# Minibinder edits against a mycobacterial HNH nuclease domain

The target is an HNH nuclease domain-containing protein from Mycobacteriales, and the chain used here may be one domain of it. HNH domains are best known for cutting nucleic acids. The binder is a 79-residue minibinder.

Target sequence: MTEIIIDGETVPLQMGRERRLFPAHLRKAIILRDETCIKCGAPPSHTQVHHIQHWTDDGNTDLDNGCLLCQRCHTQVHHHGWDILLGYDRHPWLIPPADIDPQRRALPAHNRRTMRLDDAA

Starting binder sequence: SSEEDKDFIEYLIIIFKKKIKDAGGNPKKLRKFLKMAAEIMEESGFNKKKVIKLKKEVEKAKDKDLDKYFDILIKILEN

Modelled complex:
């Protein structure tokens, strides 16, 4: 994905270059929102921005459709049946697979699961 | 589109307001946030001259002056 232009125009980058990644301004905005990997809390330096709705499934590269995941958690989400959604509050939620939680109760992203982590140190 | 641009700006403002509230008057957190916010705005193509000036001023600002720069950020986003 190319940079987001203020008028809303986006120009996709060539696929063969792994160019569907979020541009820097979107990555930084998502870092401000998510702070860490939304599943495990790994620092941003260990994360990439991943589409909530996959690009190949018509997912756009925009602020509403990206979240921080480290590589391990991305693999777990992809292979173990986790879903991610942006809730009514416009923040990420994790939906565990039924074999982990039969009720599939939504978990808030990691930065909302801990009590002011940066204040508690 | 114009609607998508407006939604992006509104969402960005929501994120910024939450971060200023989370900083709770802590100047170290506020300065870190303001620097990142200015970078986002610069890379998004907002009024380049005002944003570049803001970015430099935030780096040099005294702790007591940091609150003023949040108001400036919001005004740039809304115009």
């Amino acid at each position: 994905m190319t940079e987001i232009i203020i008028d809303g125009e986006t120009v996709p980058l060539q696929m063969g270059r792994e160019r569907r990644l979020f541009p820097a301004h979107l990555r930084k905005a998502i870092i401000l929102r998510d702070e860490t990997c939304i599943k495990c809390g790994a620092p941003p330096s260990h994360t990439q921005v991943h589409h909530i709705q996959h690009w190949t499934d018509d997912g756009n590269t925009d602020l509403d459709n990206g979240c921080l995941l480290c590589q391990r958690c991305h693999t777990q989400v992809h292979h173990h049946g986790w879903d991610i959604l942006l809730g009514y509050d416009r923040h990420p939620w994790l939906i565990p697979p039924a074999d982990i939680d039969p009720q599939r109760r939504a978990l808030p992203a990691h930065n909302r699961r801990t009590m002011r982590l940066d204040d508690a140190a | 589109s114009s609607e998508e641009d407006k939604d992006f700006i509104e969402y960005l403002i929501i994120i910024f307001k939450k971060k200023i509230k989370d900083a709770g008057g802590n100047p170290k957190k506020l300065r870190k946030f303001l620097k990142m916010a200015a970078e986002i705005m610069e890379e998004s193509g907002f009024n380049k001259k005002k944003v570049i000036k803001l970015k430099k001023e935030v780096e040099k600002a005294k702790d007591k002056d940091l609150d003023k720069y949040f108001d400036i950020l919001i005004k740039i986003l809304e115009n």

The site is built around a target helix running through His25, Leu26, Lys28, Ala29, Ile31, Leu32 and Arg33. Loop residues Glu35, Leu63 and Asp64 lie beside it, as do strand residues Arg90 and His91, and a further helical stretch supplies Asn111, Arg112 and Asp119. The surface therefore mixes greasy patches with many charges, more of them positive than negative.

The starting binder met this site with its first two helices. Helix 1 contributed Phe8, Tyr11, Ile15, Phe16 and Lys19, among others, and helix 2 contributed Phe33, Met36, Glu39, Ile40 and Glu43. All structures and binding effects described here were computed from models, and none has been tested in the laboratory. The starting design was the first parent, and each step was compared with the parent of the moment.

Step 1. The edit was Phe8→Leu, in helix 1 of the binder. In the parent, Phe8 lay against the target's His25, Leu26 and Leu63. Computed binding went down by a large margin, and the parent was kept. The model no longer gave a trustworthy placement of the binder, so the new contacts cannot be read. Leucine is greasy too but lacks the aromatic ring, which probably left this patch less well covered.

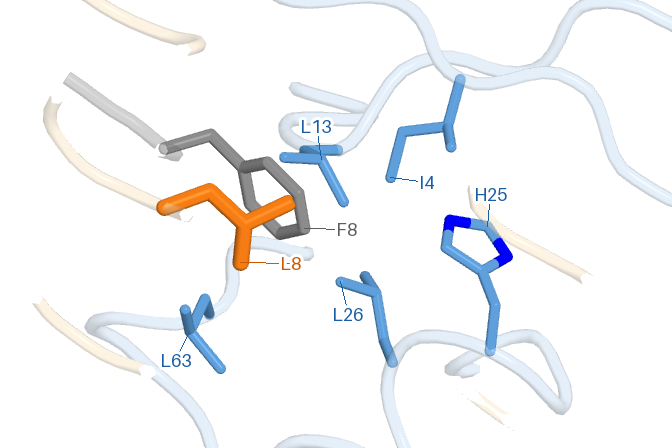
Close-up of Phe8→Leu, with the old side chain in gray, the new one in orange and the target's Ile4, Leu13, His25, Leu26 and Leu63 in blue. Here and below, any dashes link polar atoms that lie close in one sampled model; the description keeps to bonds found in a majority of the models.

Step 2. The edits were Ser1→Glu/Lys19→Leu/Glu39→Gln. Ser1, in the loop at the start of the chain, had no lasting contact with the target. Lys19, in helix 1, lay on the target's Leu32 and formed a salt bridge with its Glu35, while Glu39, in helix 2, formed one with its Lys28. The triple variant was strongly disfavored by the calculation, and the parent stayed. No reliable pose came out, so the fault cannot be assigned to one edit. Two of the three removed a charge that had faced an opposite charge on the target, which may have contributed.

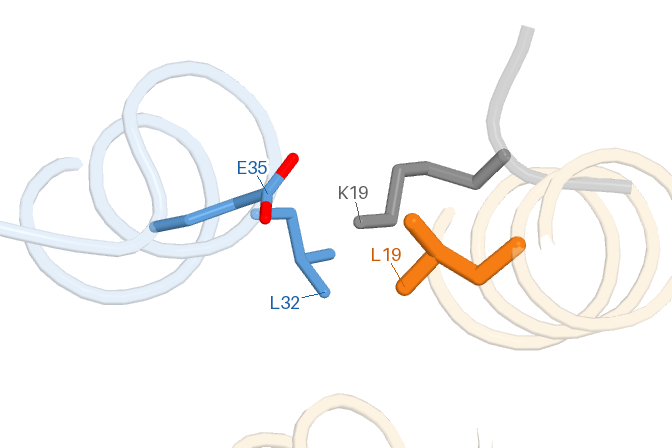
Close-up of Lys19→Leu, with the target's Leu32 and Glu35.

Step 3. The edits were Glu4→Trp/Glu39→Gln/Ser44→Ile. Glu4, early in helix 1, made no lasting contact. Glu39 held its salt bridge with the target's Lys28, and Ser44, late in helix 2, sat against the target's His25. The variant was far inferior by the score, and the parent was retained. Again the modelled complex was too uncertain to read. Neutral glutamine cannot form the salt bridge to Lys28, a possible factor, but the two bulky replacements came with it and none of the three was tested alone.

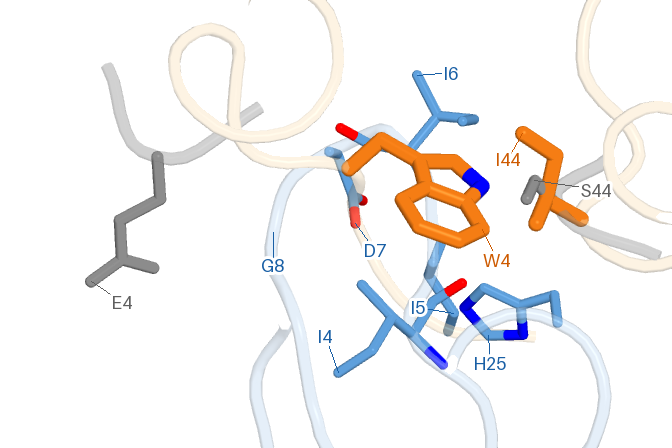
Close-up of Ser44→Ile and Glu4→Trp, with the variant laid onto the parent's pose and the target's Ile4, Ile5, Ile6, Asp7, Gly8 and His25 drawn.

Step 4. The edit was Lys18→Glu, in helix 1. Lys18 had made only a faint contact with the target's His91. Computed binding went up, and the variant became the new parent. Glu18 formed a hydrogen bond with His91, and the binder's Ile14 now rested against the target's Arg90. Asp7 of the binder moved out of contact, giving up both its salt bridge with Arg90 and its unfavorable closeness to Asp64. An acid probably suits this spot better than a lysine because the target is rich in positive charge here.

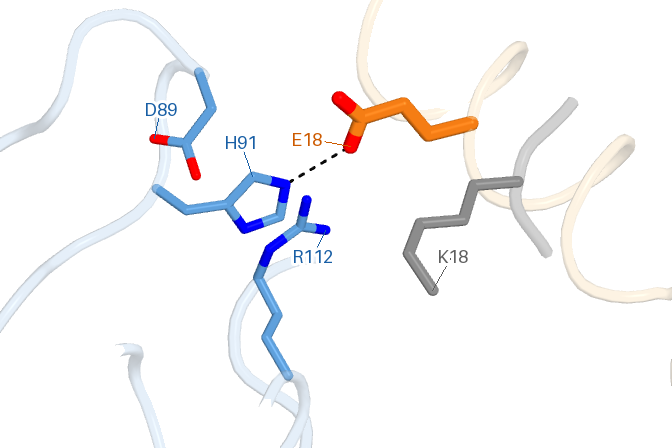
Close-up of Lys18→Glu, with the target's Asp89, His91 and Arg112.

Step 5. The edits were Lys19→Glu/Lys29→Tyr/Gly45→Ile. In this parent, Lys19 lay on the target's Leu32, formed a hydrogen bond to that residue's backbone and kept its salt bridge with Glu35. Lys29, in helix 2, and Gly45, in the loop after it, had no stable contact. The modelled interface deteriorated badly, and the edits were dropped. No dependable pose remained. Glu19 would have put a negative charge where the target's Glu35 had been paired with a positive one, a likely source of trouble, though the other two edits cannot be cleared.

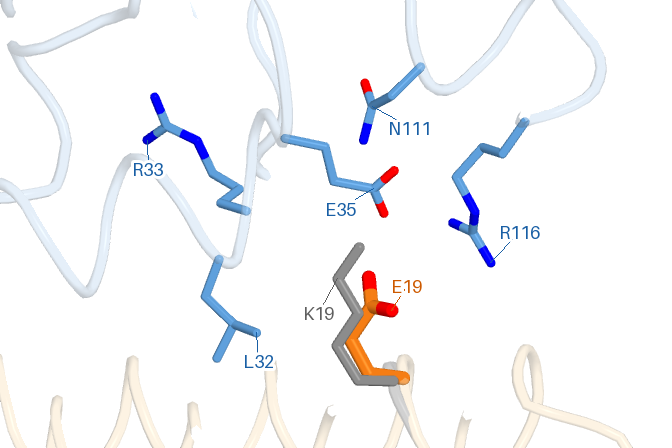
Close-up of Lys19→Glu, with the variant laid onto the parent's pose and the target's Leu32, Arg33, Glu35, Asn111 and Arg116 drawn.

Step 6. The edit was Asp7→Ala, near the start of helix 1. Since step 4, Asp7 had no longer held any lasting contact with the target. Computed binding stayed about level, and the parent was left as it was. Ala7 made no lasting contact either, which fits a side chain that was contributing little in this pose.

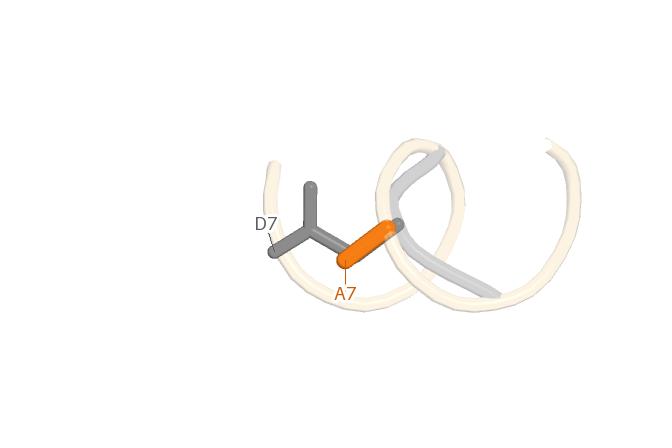
Close-up of Asp7→Ala, where no target residue is close enough to be drawn.

Step 7. The edit was Asp22→Glu, toward the end of helix 1. Asp22 had no steady partner on the target in this parent. The change was favored by the calculation and was carried forward as the new parent. Glu22 formed a salt bridge with the target's Arg112, although it also sat near the target's Glu35, which carries the same charge. Lys19 of the binder gained contact with the target's Arg33. Glutamate has the same charge as aspartate on a longer side chain, and that extra reach probably made the pairing with Arg112 possible.

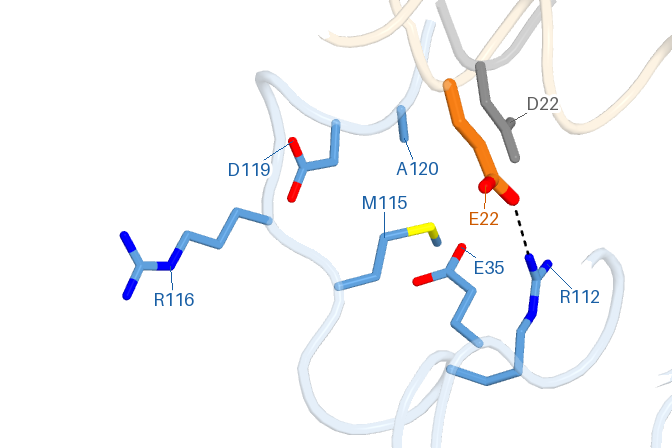
Close-up of Asp22→Glu, with the target's Glu35, Arg112, Met115, Arg116, Asp119 and Ala120.

Step 8. The edits were Glu4→Gln/Phe8→Leu/Phe16→Val, all in helix 1. Glu4 touched the target's Gln14. Phe8 now covered the target's Leu13 and Gln14 as well as His25, Leu26 and Leu63, and Phe16 lay on Leu32. The triple variant came out far inferior by the score, so the parent was kept. Gln4 held on to Gln14, but Leu8 kept only Leu13 and Gln14, and Val16 was left with a marginal contact to Leu32. Binder residues Asp5, Tyr11 and Glu43 also lost contacts. Both aromatic residues had been replaced by smaller side chains, which probably covered less of the greasy surface.

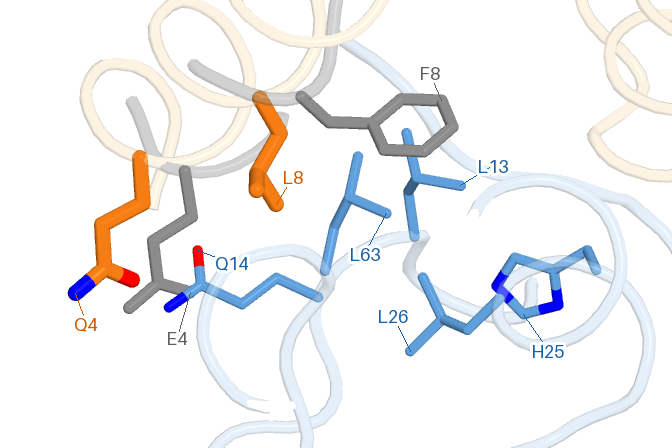
Close-up of Phe8→Leu and Glu4→Gln, with the target's Leu13, Gln14, His25, Leu26 and Leu63.

Step 9. The edit was Lys32→Gly, in helix 2. Lys32 had no lasting contact with the target. Computed binding went down, and the lysine was kept. Gly32 made no contact either, so the interface does not explain the loss.

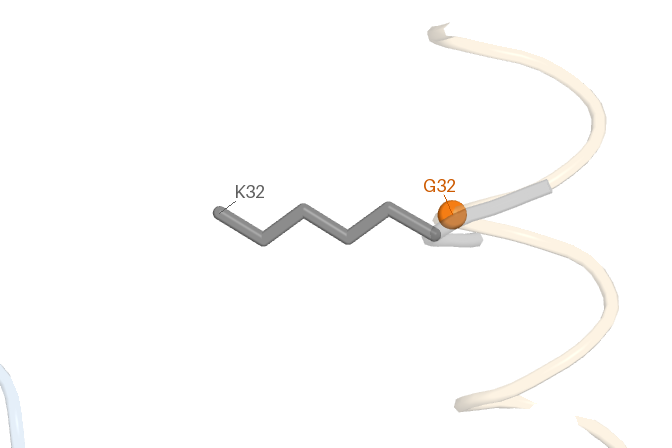
Close-up of Lys32→Gly, where no target residue is close enough to be drawn.

Step 10. The edits were Phe8→Leu/Lys21→Met/Ile40→Thr. Phe8 had the same five target neighbors as in step 8. Lys21, in helix 1, only grazed the target's Asp119, and Ile40, in helix 2, lay against the target's Lys28, Ala29 and Leu32. The calculation disfavored the combination heavily, and the parent remained. No pose could be trusted. Phe8→Leu had already scored far lower by itself in step 1, so it may account for much of this drop; the shares of the other two edits are unknown.

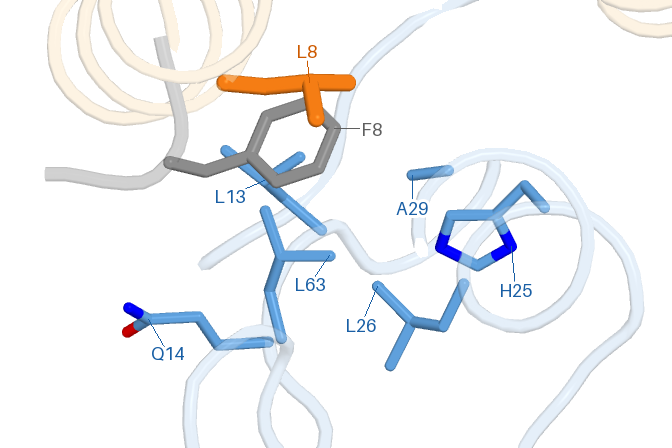
Close-up of Phe8→Leu, with the target's Leu13, Gln14, His25, Leu26, Ala29 and Leu63.

Step 11. The edit was Glu22→Leu. Glu22 was the residue introduced in step 7, paired with the target's Arg112 and close to its Glu35. The modelled interface deteriorated, and glutamate was kept. Leu22 settled against the target's Met115 instead, and a salt bridge between the binder's Lys29 and the target's Asp119 disappeared. An uncharged side chain cannot pair with Arg112, and the greasy contact probably did not make up for that.

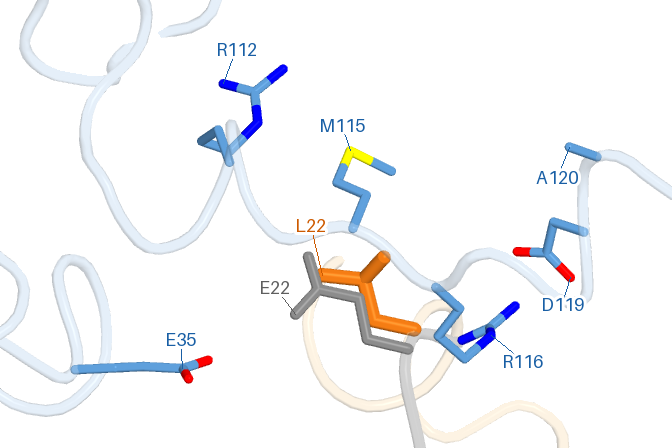
Close-up of Glu22→Leu, with the target's Glu35, Arg112, Met115, Arg116, Asp119 and Ala120.

Step 12. The edit was Tyr11→Phe, in the middle of helix 1. Tyr11 made hydrogen bonds to the target's Arg33 and to the backbone of Arg90, and it also lay against Arg33, Leu63, Asp64 and Arg90. Computed binding fell steeply, and the parent was unchanged. The whole pose shifted. Phe11 touched the target's Ala29, Arg33 and Leu63, while the binder's Asp5 and Phe8 let go of Leu13. Both hydrogen bonds were gone, but with the binder moved as a whole, the contacts do not show what caused the drop.

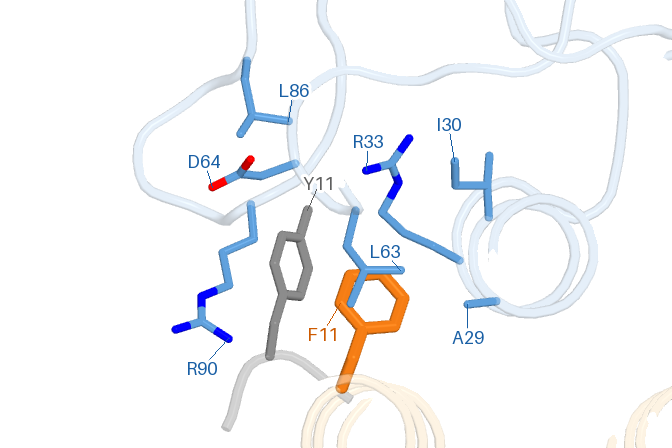
Close-up of Tyr11→Phe, with the target's Ala29, Ile30, Arg33, Leu63, Asp64, Leu86 and Arg90.

Step 13. The edits were Glu22→Asp/Ala23→Pro/Glu43→Asp. Glu22 held the target's Arg112, Ala23 made a slight contact with the target's Asp119, and Glu43, in helix 2, lay against the target's His25 and Lys28 with a salt bridge to Lys28. The variant was disfavored by a wide margin, and the parent stood. Asp22 lost Arg112 yet remained near Glu35, Pro23 touched nothing lastingly, and Asp43 kept its salt bridge but less of its contact with Lys28. The shorter acids probably reached less well, although the proline arrived with them and its share is unknown.

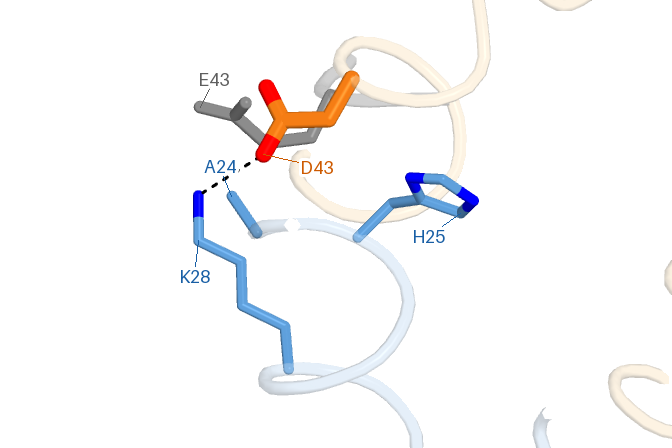
Close-up of Glu43→Asp, with the target's Ala24, His25 and Lys28.

Step 14. The edit was Glu22→Met. The glutamate was still paired with the target's Arg112 and still near Glu35. The variant was inferior by the score, and the parent was kept. Met22 had only a weak contact with Arg112. As with leucine in step 11, the likely cost was the missing negative charge.

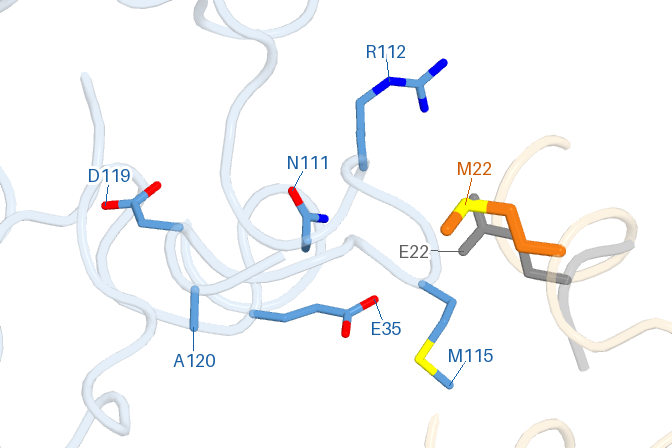
Close-up of Glu22→Met, with the target's Glu35, Asn111, Arg112, Met115, Asp119 and Ala120.

Step 15. The edits were Phe8→Leu/Glu22→Met/Phe46→Leu. Phe8 covered its five target neighbors, Glu22 held Arg112, and Phe46, in the loop after helix 2, lightly touched the target's Leu13. Computed binding dropped sharply, and none of the edits was adopted. The pose moved, Leu8 kept only slight contact with His25 and Leu63, Met22 brushed Arg116, and Leu46 touched nothing lastingly. The first two edits had each lowered the score alone, so their combined loss is unsurprising; the effect of Leu46 is hidden.

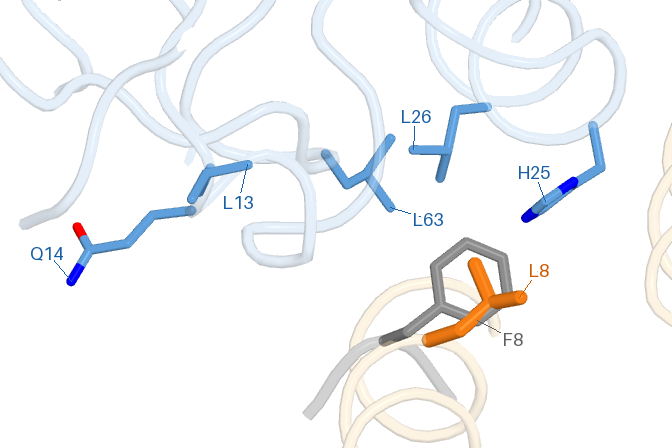
Close-up of Phe8→Leu, with the target's Leu13, Gln14, His25, Leu26 and Leu63.

Step 16. The edits were Tyr11→Leu/Ser44→Ala/Phe46→Leu. Tyr11 had its two hydrogen bonds and its contacts with the target's Arg33, Leu63, Asp64 and Arg90. Ser44 lay on His25, and Phe46 lightly touched Leu13. The modelled interface improved, and this variant became the parent. Leu11 kept Leu63, Asp64 and Arg90 but gave up the hydrogen bonds and Arg33. Ala44 stayed on His25, Leu46 had no lasting contact, and the binder's Ile15 gained Leu63. These contacts do not clearly explain the gain, and it cannot be credited to any one of the three edits.

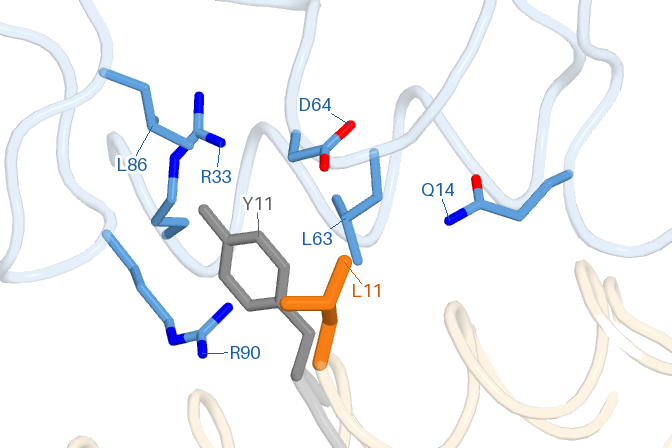
Close-up of Tyr11→Leu, with the target's Gln14, Arg33, Leu63, Asp64, Leu86 and Arg90.

Step 17. The edit was Phe8→Met. Phe8 lay against the target's His25, Leu26 and Leu63 in this parent. Computed binding went down by a large margin, and phenylalanine was kept. Met8 held only Leu26. Elsewhere the binder lost the salt bridge between Glu22 and Arg112, along with contacts from Lys19 and Ile40, while Leu12 and Met36 gained minor ones. Methionine, like leucine, has no aromatic ring, and that is the likeliest shared weakness.

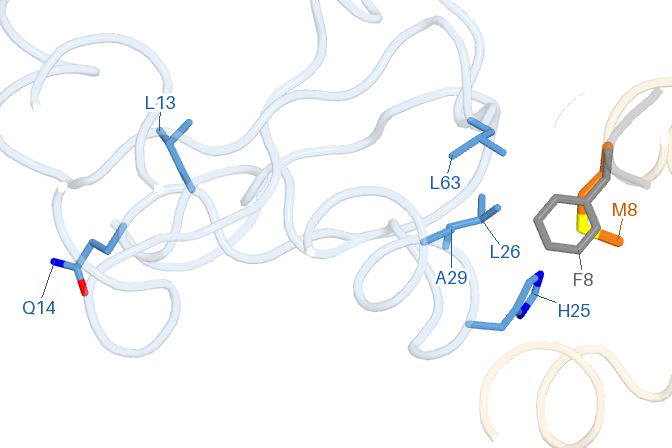
Close-up of Phe8→Met, with the target's Leu13, Gln14, His25, Leu26, Ala29 and Leu63.

The best design overall was the parent from step 16. It carries Tyr11→Leu/Lys18→Glu/Asp22→Glu/Ser44→Ala/Phe46→Leu relative to the start, and its predicted binding is far better than that of the starting design.

Final binder sequence: SSEEDKDFIELLIIIFKEKIKEAGGNPKKLRKFLKMAAEIMEEAGLNKKKVIKLKKEVEKAKDKDLDKYFDILIKILEN

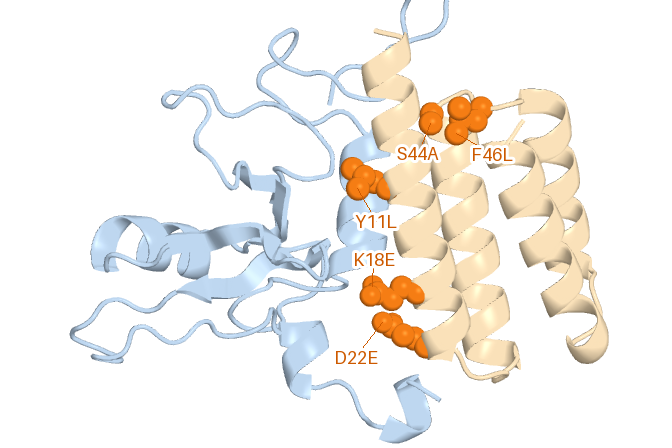
The whole final complex, with the target in pale blue, the binder in pale orange and the side chains that differ from the start as orange spheres.

What this target wants from a binder

The predictions favor a greasy core flanked by well-placed charges. Position 8 needs phenylalanine over His25, Leu26 and Leu63: leucine and methionine each cost a great deal when tried alone. Ile15, Phe16, Phe33, Met36 and Ile40 complete the core around Leu32 and its neighbors. Phe16 and Ile40 were altered only alongside Phe8→Leu, so their individual weight is unproven.

Acids are favored at positions 18 and 22, facing His91 and Arg112. At 22, glutamate scored above aspartate, leucine and methionine, which points to both charge and reach. Lys19 suits its place between Leu32 and Glu35; leucine and glutamate there appeared only in poor combinations. Glu43 pairs with Lys28, and its shortening to aspartate was likewise never isolated.

Position 11 calls for caution. Phenylalanine was poor alone, while leucine belonged to a favorable trio, so neither a simple need for the hydroxyl nor a clear preference for leucine is established. Alanine at 44 and leucine at 46 are compatible with the best design, but their separate effects are unknown.

The things to avoid are trimming Phe8, placing a neutral side chain opposite Arg112, and assuming that a residue without target contacts is free to change. Asp7→Ala made little difference, but Lys32→Gly lowered the predicted binding without touching the interface.